# A nanobody against an SRPBCC family protein

The target is an SRPBCC family protein from Acidobacteriota.

Target sequence: MFRVRTLYNGQVEVKTSAERVREFFGDVRNFVELMPGVESITNEDGGVRRWSIRADLPFLNSMRATFAVRQTCNDSERIEWSPAENEKKNLLRYAATFKDRGSQVLISIEQRIELRRQHARELHMLAGLIGEERISHEMQKRVHEMMRTFLKRARTKLEGDE

Starting nanobody, numbered sequentially along the chain: QVQLVESGGGLAQAGGSLRLSCAASGRTSSIYVSAWFRQPPGKEREFVAAGNFALGLTYYADSVKGRFTISRDNAKNTVYLQMNSLKPEDTAVYYCAALVDNDRGDGELILYWGQGTQVTVSS

Here is the predicted structure of the unmutated complex.
Amino acid sequence: MFRVRTLYNGQVEVKTSAERVREFFGDVRNFVELMPGVESITNEDGGVRRWSIRADLPFLNSMRATFAVRQTCNDSERIEWSPAENEKKNLLRYAATFKDRGSQVLISIEQRIELRRQHARELHMLAGLIGEERISHEMQKRVHEMMRTFLKRARTKLEGDE
Amino acid sequence: QVQLVESGGGLAQAGGSLRLSCAASGRTSSIYVSAWFRQPPGKEREFVAAGNFALGLTYYADSVKGRFTISRDNAKNTVYLQMNSLKPEDTAVYYCAALVDNDRGDGELILYWGQGTQVTVSS
Repeated sequence: MFRVRTLYNGQVEVKTSAERVREFFGDVRNFVELMPGVESITNEDGGVRRWSIRADLPFLNSMRATFAVRQTCNDSERIEWSPAENEKKNLLRYAATFKDRGSQVLISIEQRIELRRQHARELHMLAGLIGEERISHEMQKRVHEMMRTFLKRARTKLEGDE
Repeated sequence: QVQLVESGGGLAQAGGSLRLSCAASGRTSSIYVSAWFRQPPGKEREFVAAGNFALGLTYYADSVKGRFTISRDNAKNTVYLQMNSLKPEDTAVYYCAALVDNDRGDGELILYWGQGTQVTVSS
């Protein structure tokens, strides 16, 4: 089993209403527009959404993966996405939590990605020579950059539209 | 910084052999993976062979497996591609490549390329 894993945790405070924040994070078009590397999010049967994501890694060229997910929580304080039932290779878990502080909302994000393959070459022809740890490290850096850029753009849009 | 210079290209007949060399200079002790790529006429660059010689690991494209061998002479900082049973479809510009550790302890690798050497295989 060859596994590439990333974890992102981040927070941002946004000077807007909780209602606007939840509407923003509930609309997948905002992720396509504002998150680098997200190429599309499409709907499938059974409430499944398929995210197509590209990450540019210097030693592996562009890597592309699709992540089939279902929304497992959507309430006033939290939105969650988890891997669809039959997804075994490209696992995306995402949670956004919203804490209303009156004139500001604290947004907390946790995201986990795991790419699983029986053999390293199924992920990339050079993956076995580079190894899980180095590839996960590079992917972790890319995910961190993508998420930081997304949250910066999200804050600008949410605060600038008021 | 690492510099890579290929040599050993030229003209061969089908069924023949050639050995390519890739001489490395600069921070050669930081080379983590050495590789060969090729660009056939009118086509995109494609993978040929790679080695992580500290770990004793090598990998080959299916089209060259059993015919080509990547190896290294540590004393000369030189990586070789031995090409046997050459075919006209092996005609390409061959590039040496290296993934080099930046030595910052963070696992980052930097990709360097040579300038290429022409291999032509006539039928």

All structures and effects on binding described here were predicted by computation, and none was measured.

## The binder's loops around target Leu129 and Ile130

The first mutant changed the binder's Tyr32 to Asp, Val100 to Ile and Asn102 to Ile, and was predicted to bind worse than the starting design, which remained the current lead. Tyr32, in CDR1, had hydrogen-bonded to the backbone of target Ile130 and rested against Ile130 and Arg134, whereas the two CDR3 residues had no stable contacts. The mutant could not be placed reliably on the target. Losing the aromatic ring was a plausible cause, though this combination could not establish it.

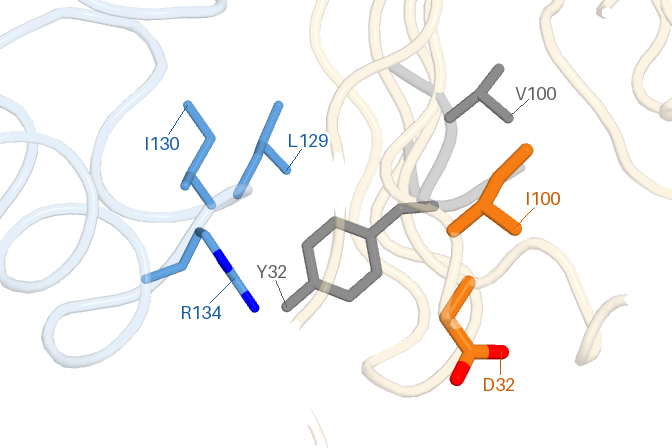
Tyr32 to Asp and Val100 to Ile near target Leu129, Ile130 and Arg134, with old side chains in gray, new ones in orange and target residues in blue. Here and below, any dashes link polar atoms that lie close in one sampled model; some don't hold up in repeat predictions, and the text doesn't count them.

Combining Asn52 to Arg, Ile110 to Ser and Leu111 to Asp gave what was expected to be a stronger binder, and it became the current lead. In CDR2, Arg52 kept the contact with target Leu129 and added a hydrogen bond to its backbone, as suits a long side chain tipped with donors. In CDR3, Asp111 lay against target Pro58 and Phe59, where leucine had only grazed Pro58, while position 110 stayed unengaged. The binder's Leu99 also gained target Pro58, Trp113 gained Phe59, and Asp106 formed a salt bridge with Lys141. No single mutation could be credited.

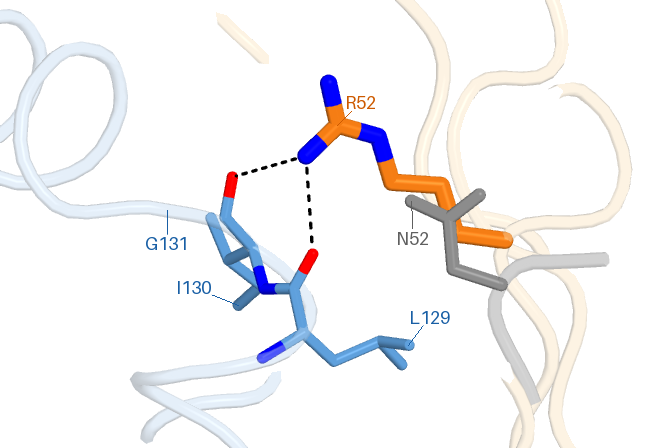
Asn52 to Arg beside target Leu129, Ile130 and Gly131.

## CDR3 and the target helix from Arg134 to Lys141

With Val100 to Ile alone, predicted binding was about the same, and the current lead was kept. Neither side chain contacted the target steadily, so the extra carbon had little to act on.

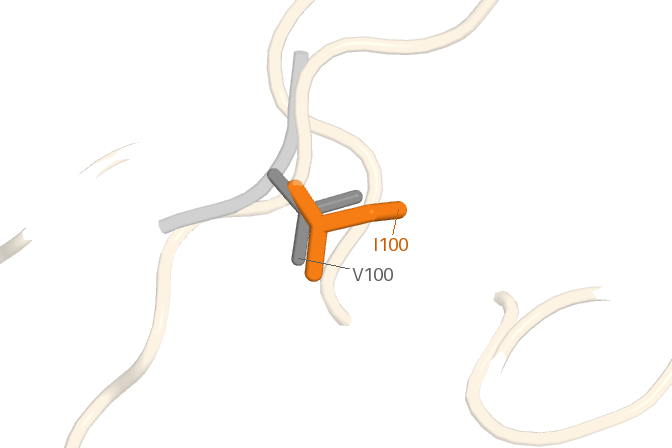
Val100 to Ile, with no target residue close enough to draw.

A mutant carrying Ala98 to Tyr and Leu109 to Met was expected to bind about as well as the current lead, and was not adopted. Tyr98, like alanine, only brushed target Phe59. Met109 reproduced leucine's contacts with target Arg134 and Glu138, including the backbone hydrogen bond to Glu138, so a flexible hydrophobic replacement seemed acceptable. Elsewhere, the binder's Tyr32 gained a hydrogen bond to Arg134, while Asp106 lost its salt bridge and Trp113 its contact with Phe59.

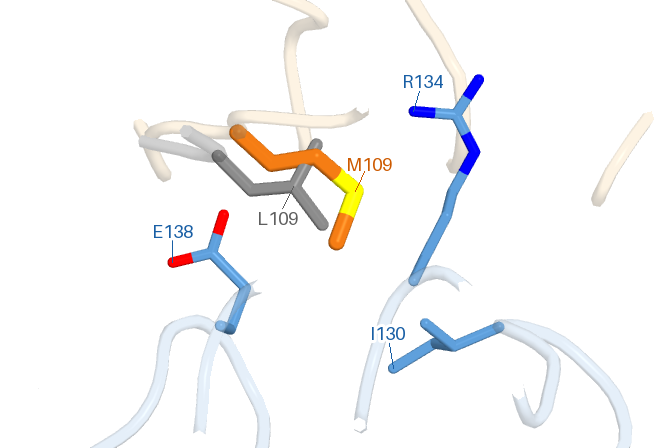
Leu109 to Met among target Ile130, Arg134 and Glu138.

Arg52 to Asp, Glu108 to Asn and Asp111 to Met together were predicted to bind far worse, and were discarded. The original residues had touched three target sites: Leu129, Lys141 and the Pro58–Phe59 loop, respectively. No trustworthy complex emerged. Aspartate cannot donate the hydrogen bond that arginine had made, but the other mutations might also have contributed.

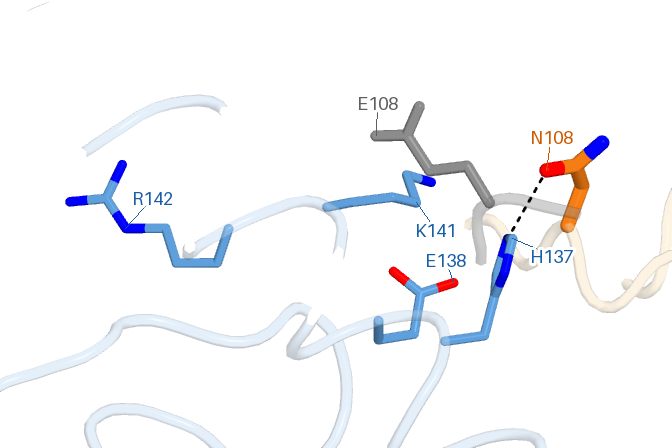
Glu108 to Asn near target His137, Glu138, Lys141 and Arg142.

The next mutant combined Tyr32 to Gln, Leu99 to Met and Gly107 to Leu. It was expected to be a much weaker binder and was dropped. Tyr32 and Leu99 had both pressed against target Ile130, with Leu99 also covering Pro58 and Phe59. Gly107 had skimmed the helix, where a leucine might not fit. With the mutant's position uncertain, these possible causes could not be separated.

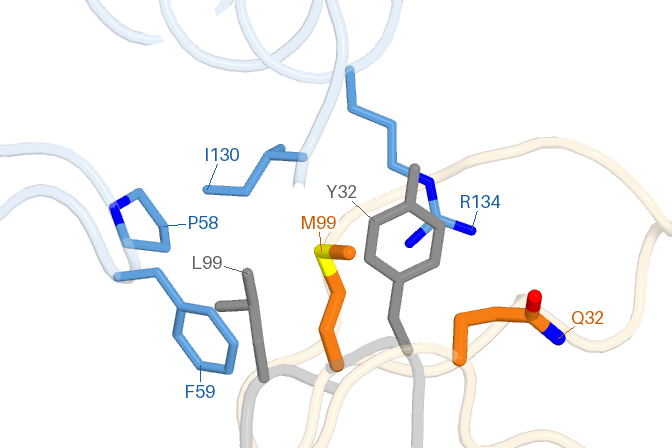
Leu99 to Met and Tyr32 to Gln near target Pro58, Phe59, Ile130 and Arg134.

For Arg52 to Trp, Asp106 to His and Gly107 to Gln, the prediction was far worse binding, so the current lead stayed. Besides replacing the arginine at target Leu129, this removed the charge with which Asp106, bonded through its backbone to His137, had paired with Lys141. It also put a side chain at position 107, close to the helix. Any of these might explain why no convincing arrangement was found.

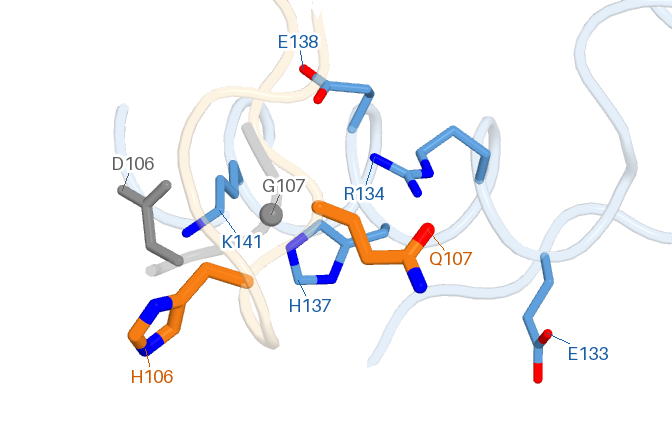
Gly107 to Gln and Asp106 to His, overlaid on the earlier design's pose, beside target Arg134, His137, Glu138 and Lys141.

Changing Ala35 to Leu and Leu109 to Ile produced a mutant predicted to bind worse, which was set aside. Ala35, in CDR1, had sat against target Phe59, and Leu109 against Arg134 and Glu138. The new contacts could not be modelled reliably. Leucine may have crowded Phe59, or isoleucine, which branches nearer the backbone than leucine or methionine, may have fitted the helix poorly.

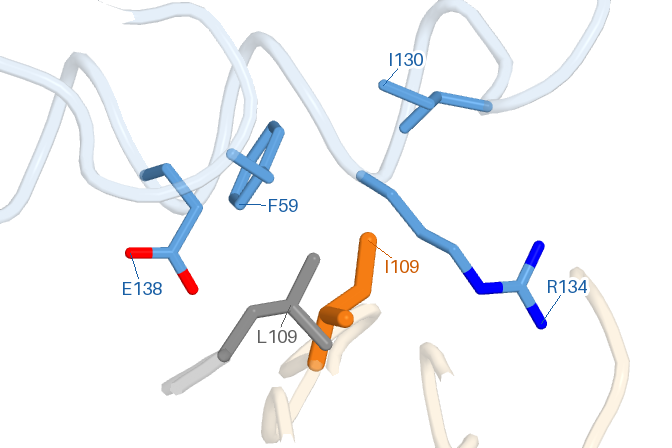
Leu109 to Ile near target Phe59, Ile130, Arg134 and Glu138.

Asn102 to Ile, on its own, left predicted binding essentially unchanged and was not kept. Neither residue engaged the target, although the binder's Asp106 lost its salt bridge. Both isoleucines from the first mutant had now proved neutral individually, albeit in a later design, which pointed toward Tyr32 to Asp as the cause of that earlier loss.

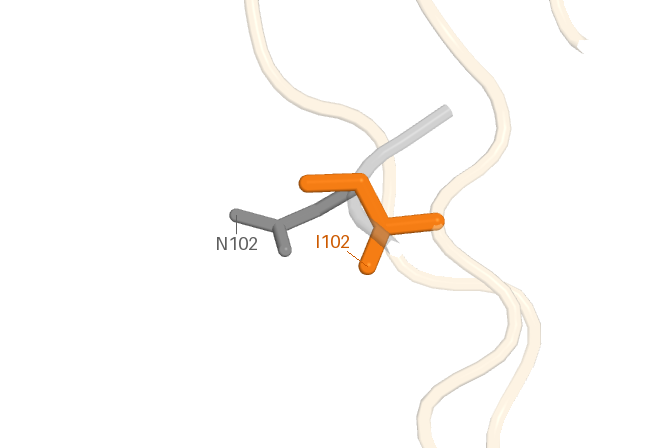
Asn102 to Ile, with no target residue near enough to show.

## CDR2 and the target's Met125 to Leu129 stretch

The Leu57 to Ala mutant was expected to be neither a stronger nor a weaker binder, and the current lead stood. Both residues made only glancing contact with target Leu129. The binder's Val33 slipped off Leu129 and the Asp106 salt bridge vanished again, suggesting that this bridge contributed little.

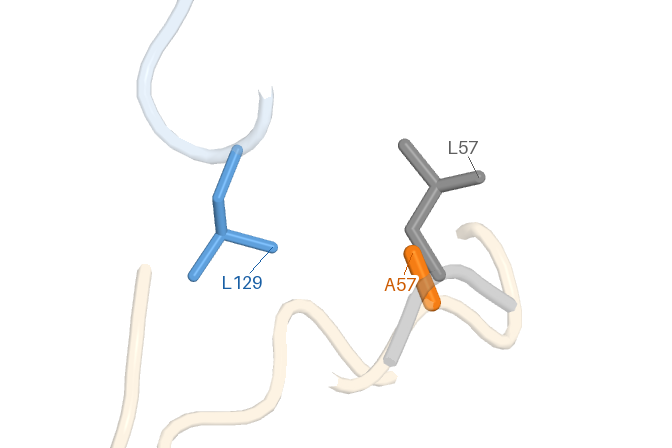
Leu57 to Ala beside target Leu129.

Ala50 to Ile was predicted to bind worse and was not carried forward. Alanine had only just reached target Leu126 and Leu129, whereas isoleucine packed against Phe59 and Leu129. The binder's Tyr59 gained target Met125 and Leu126, and Leu99 gained Arg134. However, Tyr32 lost its packing against Ile130, Leu99 lost Pro58, and Asp101 lost its salt bridge with Arg134. The added bulk apparently shifted the interface, showing how a local gain can carry costs elsewhere.

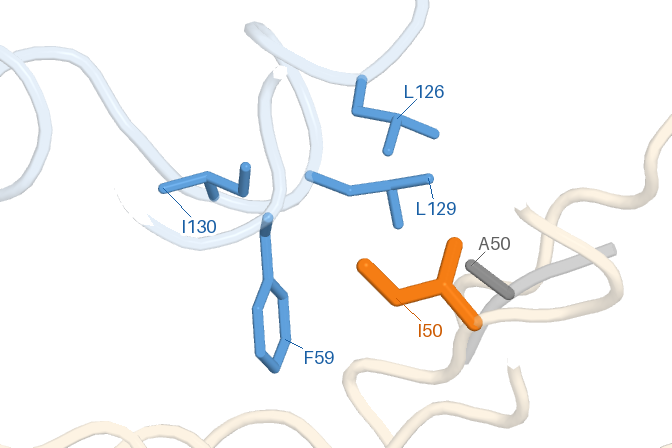
Ala50 to Ile among target Phe59, Leu126, Leu129 and Ile130.

Pairing Arg52 to Thr with Asp111 to Phe gave what was expected to be a far weaker binder, and it was dropped. The complex could not be modelled with confidence. Threonine was probably too short to reproduce arginine's bond to the backbone of target Leu129, and phenylalanine may have been too large for aspartate's place against Pro58 and Phe59.

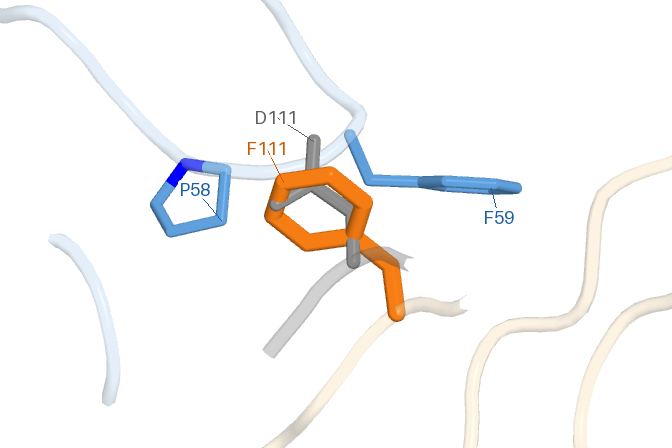
Asp111 to Phe beside target Pro58 and Phe59.

With the binder's Tyr59 changed to Met and Glu108 to Gln, the mutant was predicted to bind better and became the current lead. Tyrosine had lain against target Gly128 and Leu129, while methionine reached Met125, Leu126 and Leu129, plausibly because its flexible chain could follow this hydrophobic surface. Gln108 kept glutamate's contact with target Lys141 despite having no charge. Neither mutation was tested alone, so their shares of the gain were unknown.

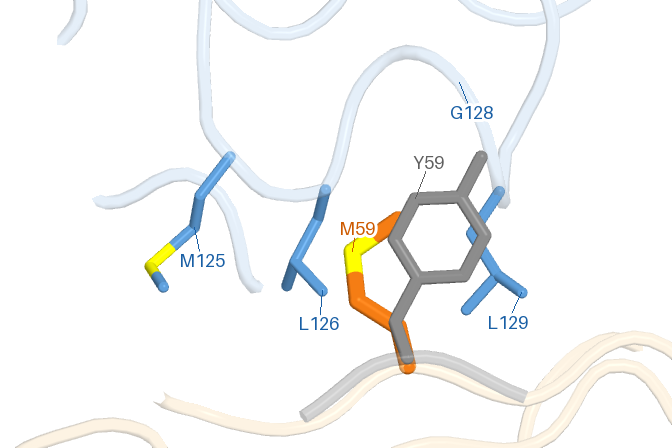
The binder's Tyr59 to Met beside target Met125, Leu126, Gly128 and Leu129.

A mutant with Tyr32 to Lys, Gly51 to Ser and Asp111 to Val was predicted to bind much worse and was set aside. It had no dependable placement. The mutations removed the ring at target Ile130, enlarged a residue that had grazed Leu129, and replaced the aspartate at Pro58 and Phe59. Lysine might also have been repelled by nearby target Arg134, though its effect was not isolated.

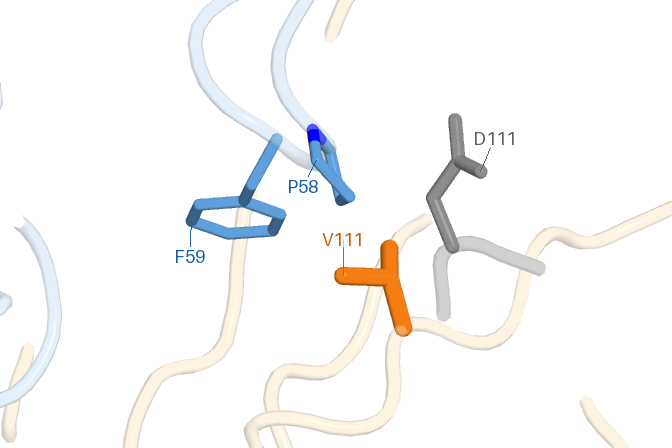
Asp111 to Val next to target Pro58 and Phe59.

## Contacts with target Arg134, Leu129 and Phe59

Asp101 to Leu, in CDR3, was expected to make a stronger binder and was adopted as the current lead. Aspartate had formed a salt bridge with target Arg134, and leucine packed against that same residue instead. An exposed salt bridge often gains little because both charges must shed water, and arginine also offers a long hydrocarbon stem. Covering that surface was probably worth more than pairing the charge.

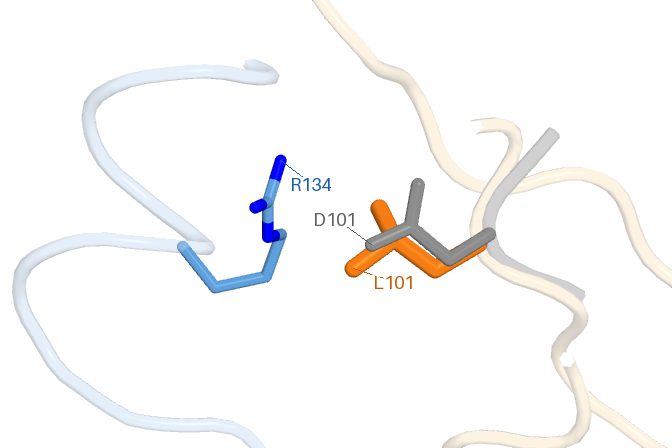
Asp101 to Leu beside target Arg134.

The single mutation Arg52 to Met was predicted to bind far worse, and the arginine was retained. In the current lead it had hydrogen-bonded to the backbones of both target Leu129 and Ile130. Methionine still touched Leu129 but made neither bond. The binder's Leu57 gained contact with Leu129, while Gly107 lost a backbone hydrogen bond to target His137. Length and packing alone thus seemed insufficient, consistent with the losses in mutants carrying Asp, Trp or Thr here.

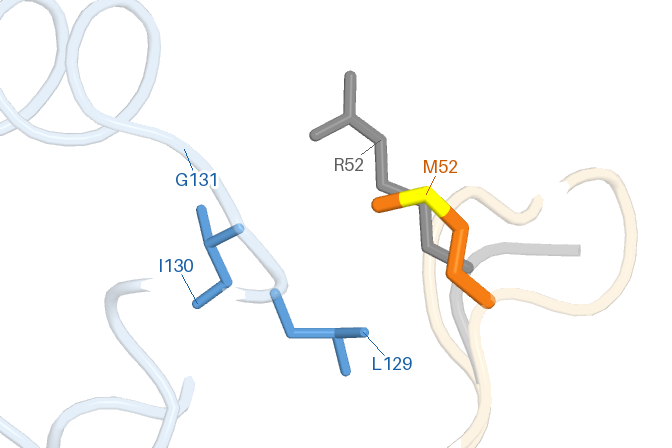
Arg52 to Met beside target Leu129, Ile130 and Gly131.

Ala50 to Pro with Leu99 to Asn was expected to be a much weaker binder, so the current lead was unchanged. No reliable complex was obtained. Proline could have distorted the strand facing target Leu126 and Leu129, and asparagine put a polar group where leucine had joined the hydrophobic Pro58, Phe59 and Ile130.

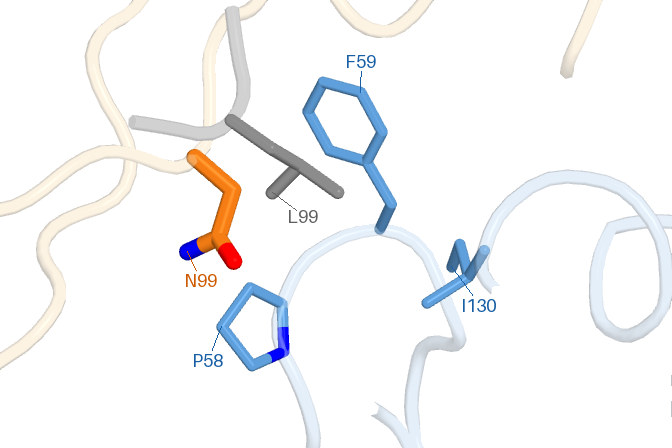
Leu99 to Asn, overlaid on the earlier design's pose, near target Pro58, Phe59 and Ile130.

Together, Val33 to Trp, Leu99 to Met and Leu109 to His were predicted to bind far worse and were not kept. Val33, in CDR1, had touched target Phe59 and Leu129, and the two leucines had covered the adjoining hydrophobic patch and helix. Tryptophan may have overfilled the space, but the uncertain model left the responsible mutation unidentified.

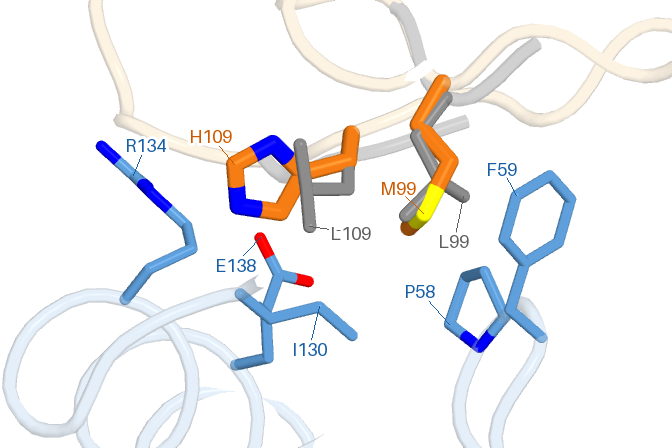
Leu99 to Met and Leu109 to His, overlaid on the earlier design's pose, near target Pro58, Phe59, Ile130, Arg134 and Glu138.

## What this target wants from a binder

The best design was the lead produced by Asp101 to Leu, which also carried Arg52, Met59, Gln108, Ser110 and Asp111. It was predicted to bind far better than the starting nanobody, with moderate confidence in its modelled interface.

Final sequence: QVQLVESGGGLAQAGGSLRLSCAASGRTSSIYVSAWFRQPPGKEREFVAAGRFALGLTMYADSVKGRFTISRDNAKNTVYLQMNSLKPEDTAVYYCAALVLNDRGDGQLSDYWGQGTQVTVSS

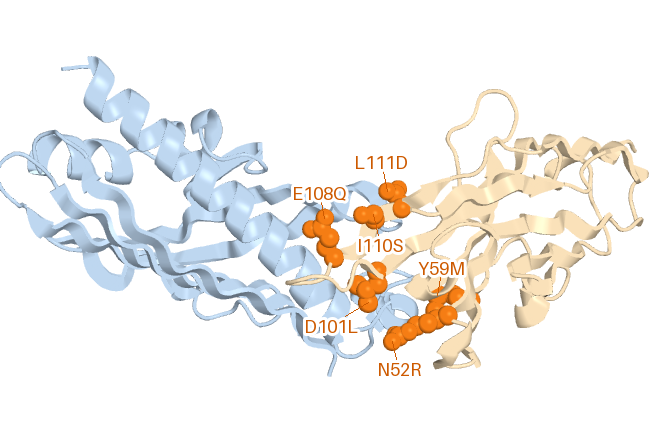
The final complex, with the target in pale blue, the binder in pale orange and side chains that differ from the start as orange spheres.

The predictions favored close hydrophobic cover of target Pro58, Phe59, Met125, Leu126, Leu129 and Ile130. The binder supplied it through Tyr32, Val33, Ala35, Leu99 and Met59, helped by framework Phe37, Phe47 and Trp113. The clearest polar preference was for Arg52, bonding to the backbone of target Leu129 and Ile130.

Along the target helix, the predictions favored leucine over aspartate at binder position 101, against Arg134, and accepted leucine or methionine at 109. Binder residues 106, 107 and 109 made backbone hydrogen bonds to the helix, and neutral Gln108 hydrogen-bonded to target Lys141, so charge pairing appeared dispensable there. Binder positions 57, 100 and 102 tolerated the substitutions tried.

The predictions argued most directly against replacing the binder's Arg52 or enlarging Ala50. They also favored keeping Tyr32, Leu99, Gly107 and Asp111 and avoiding bulk at 33 and 35, although that evidence came only from mutants with several changes.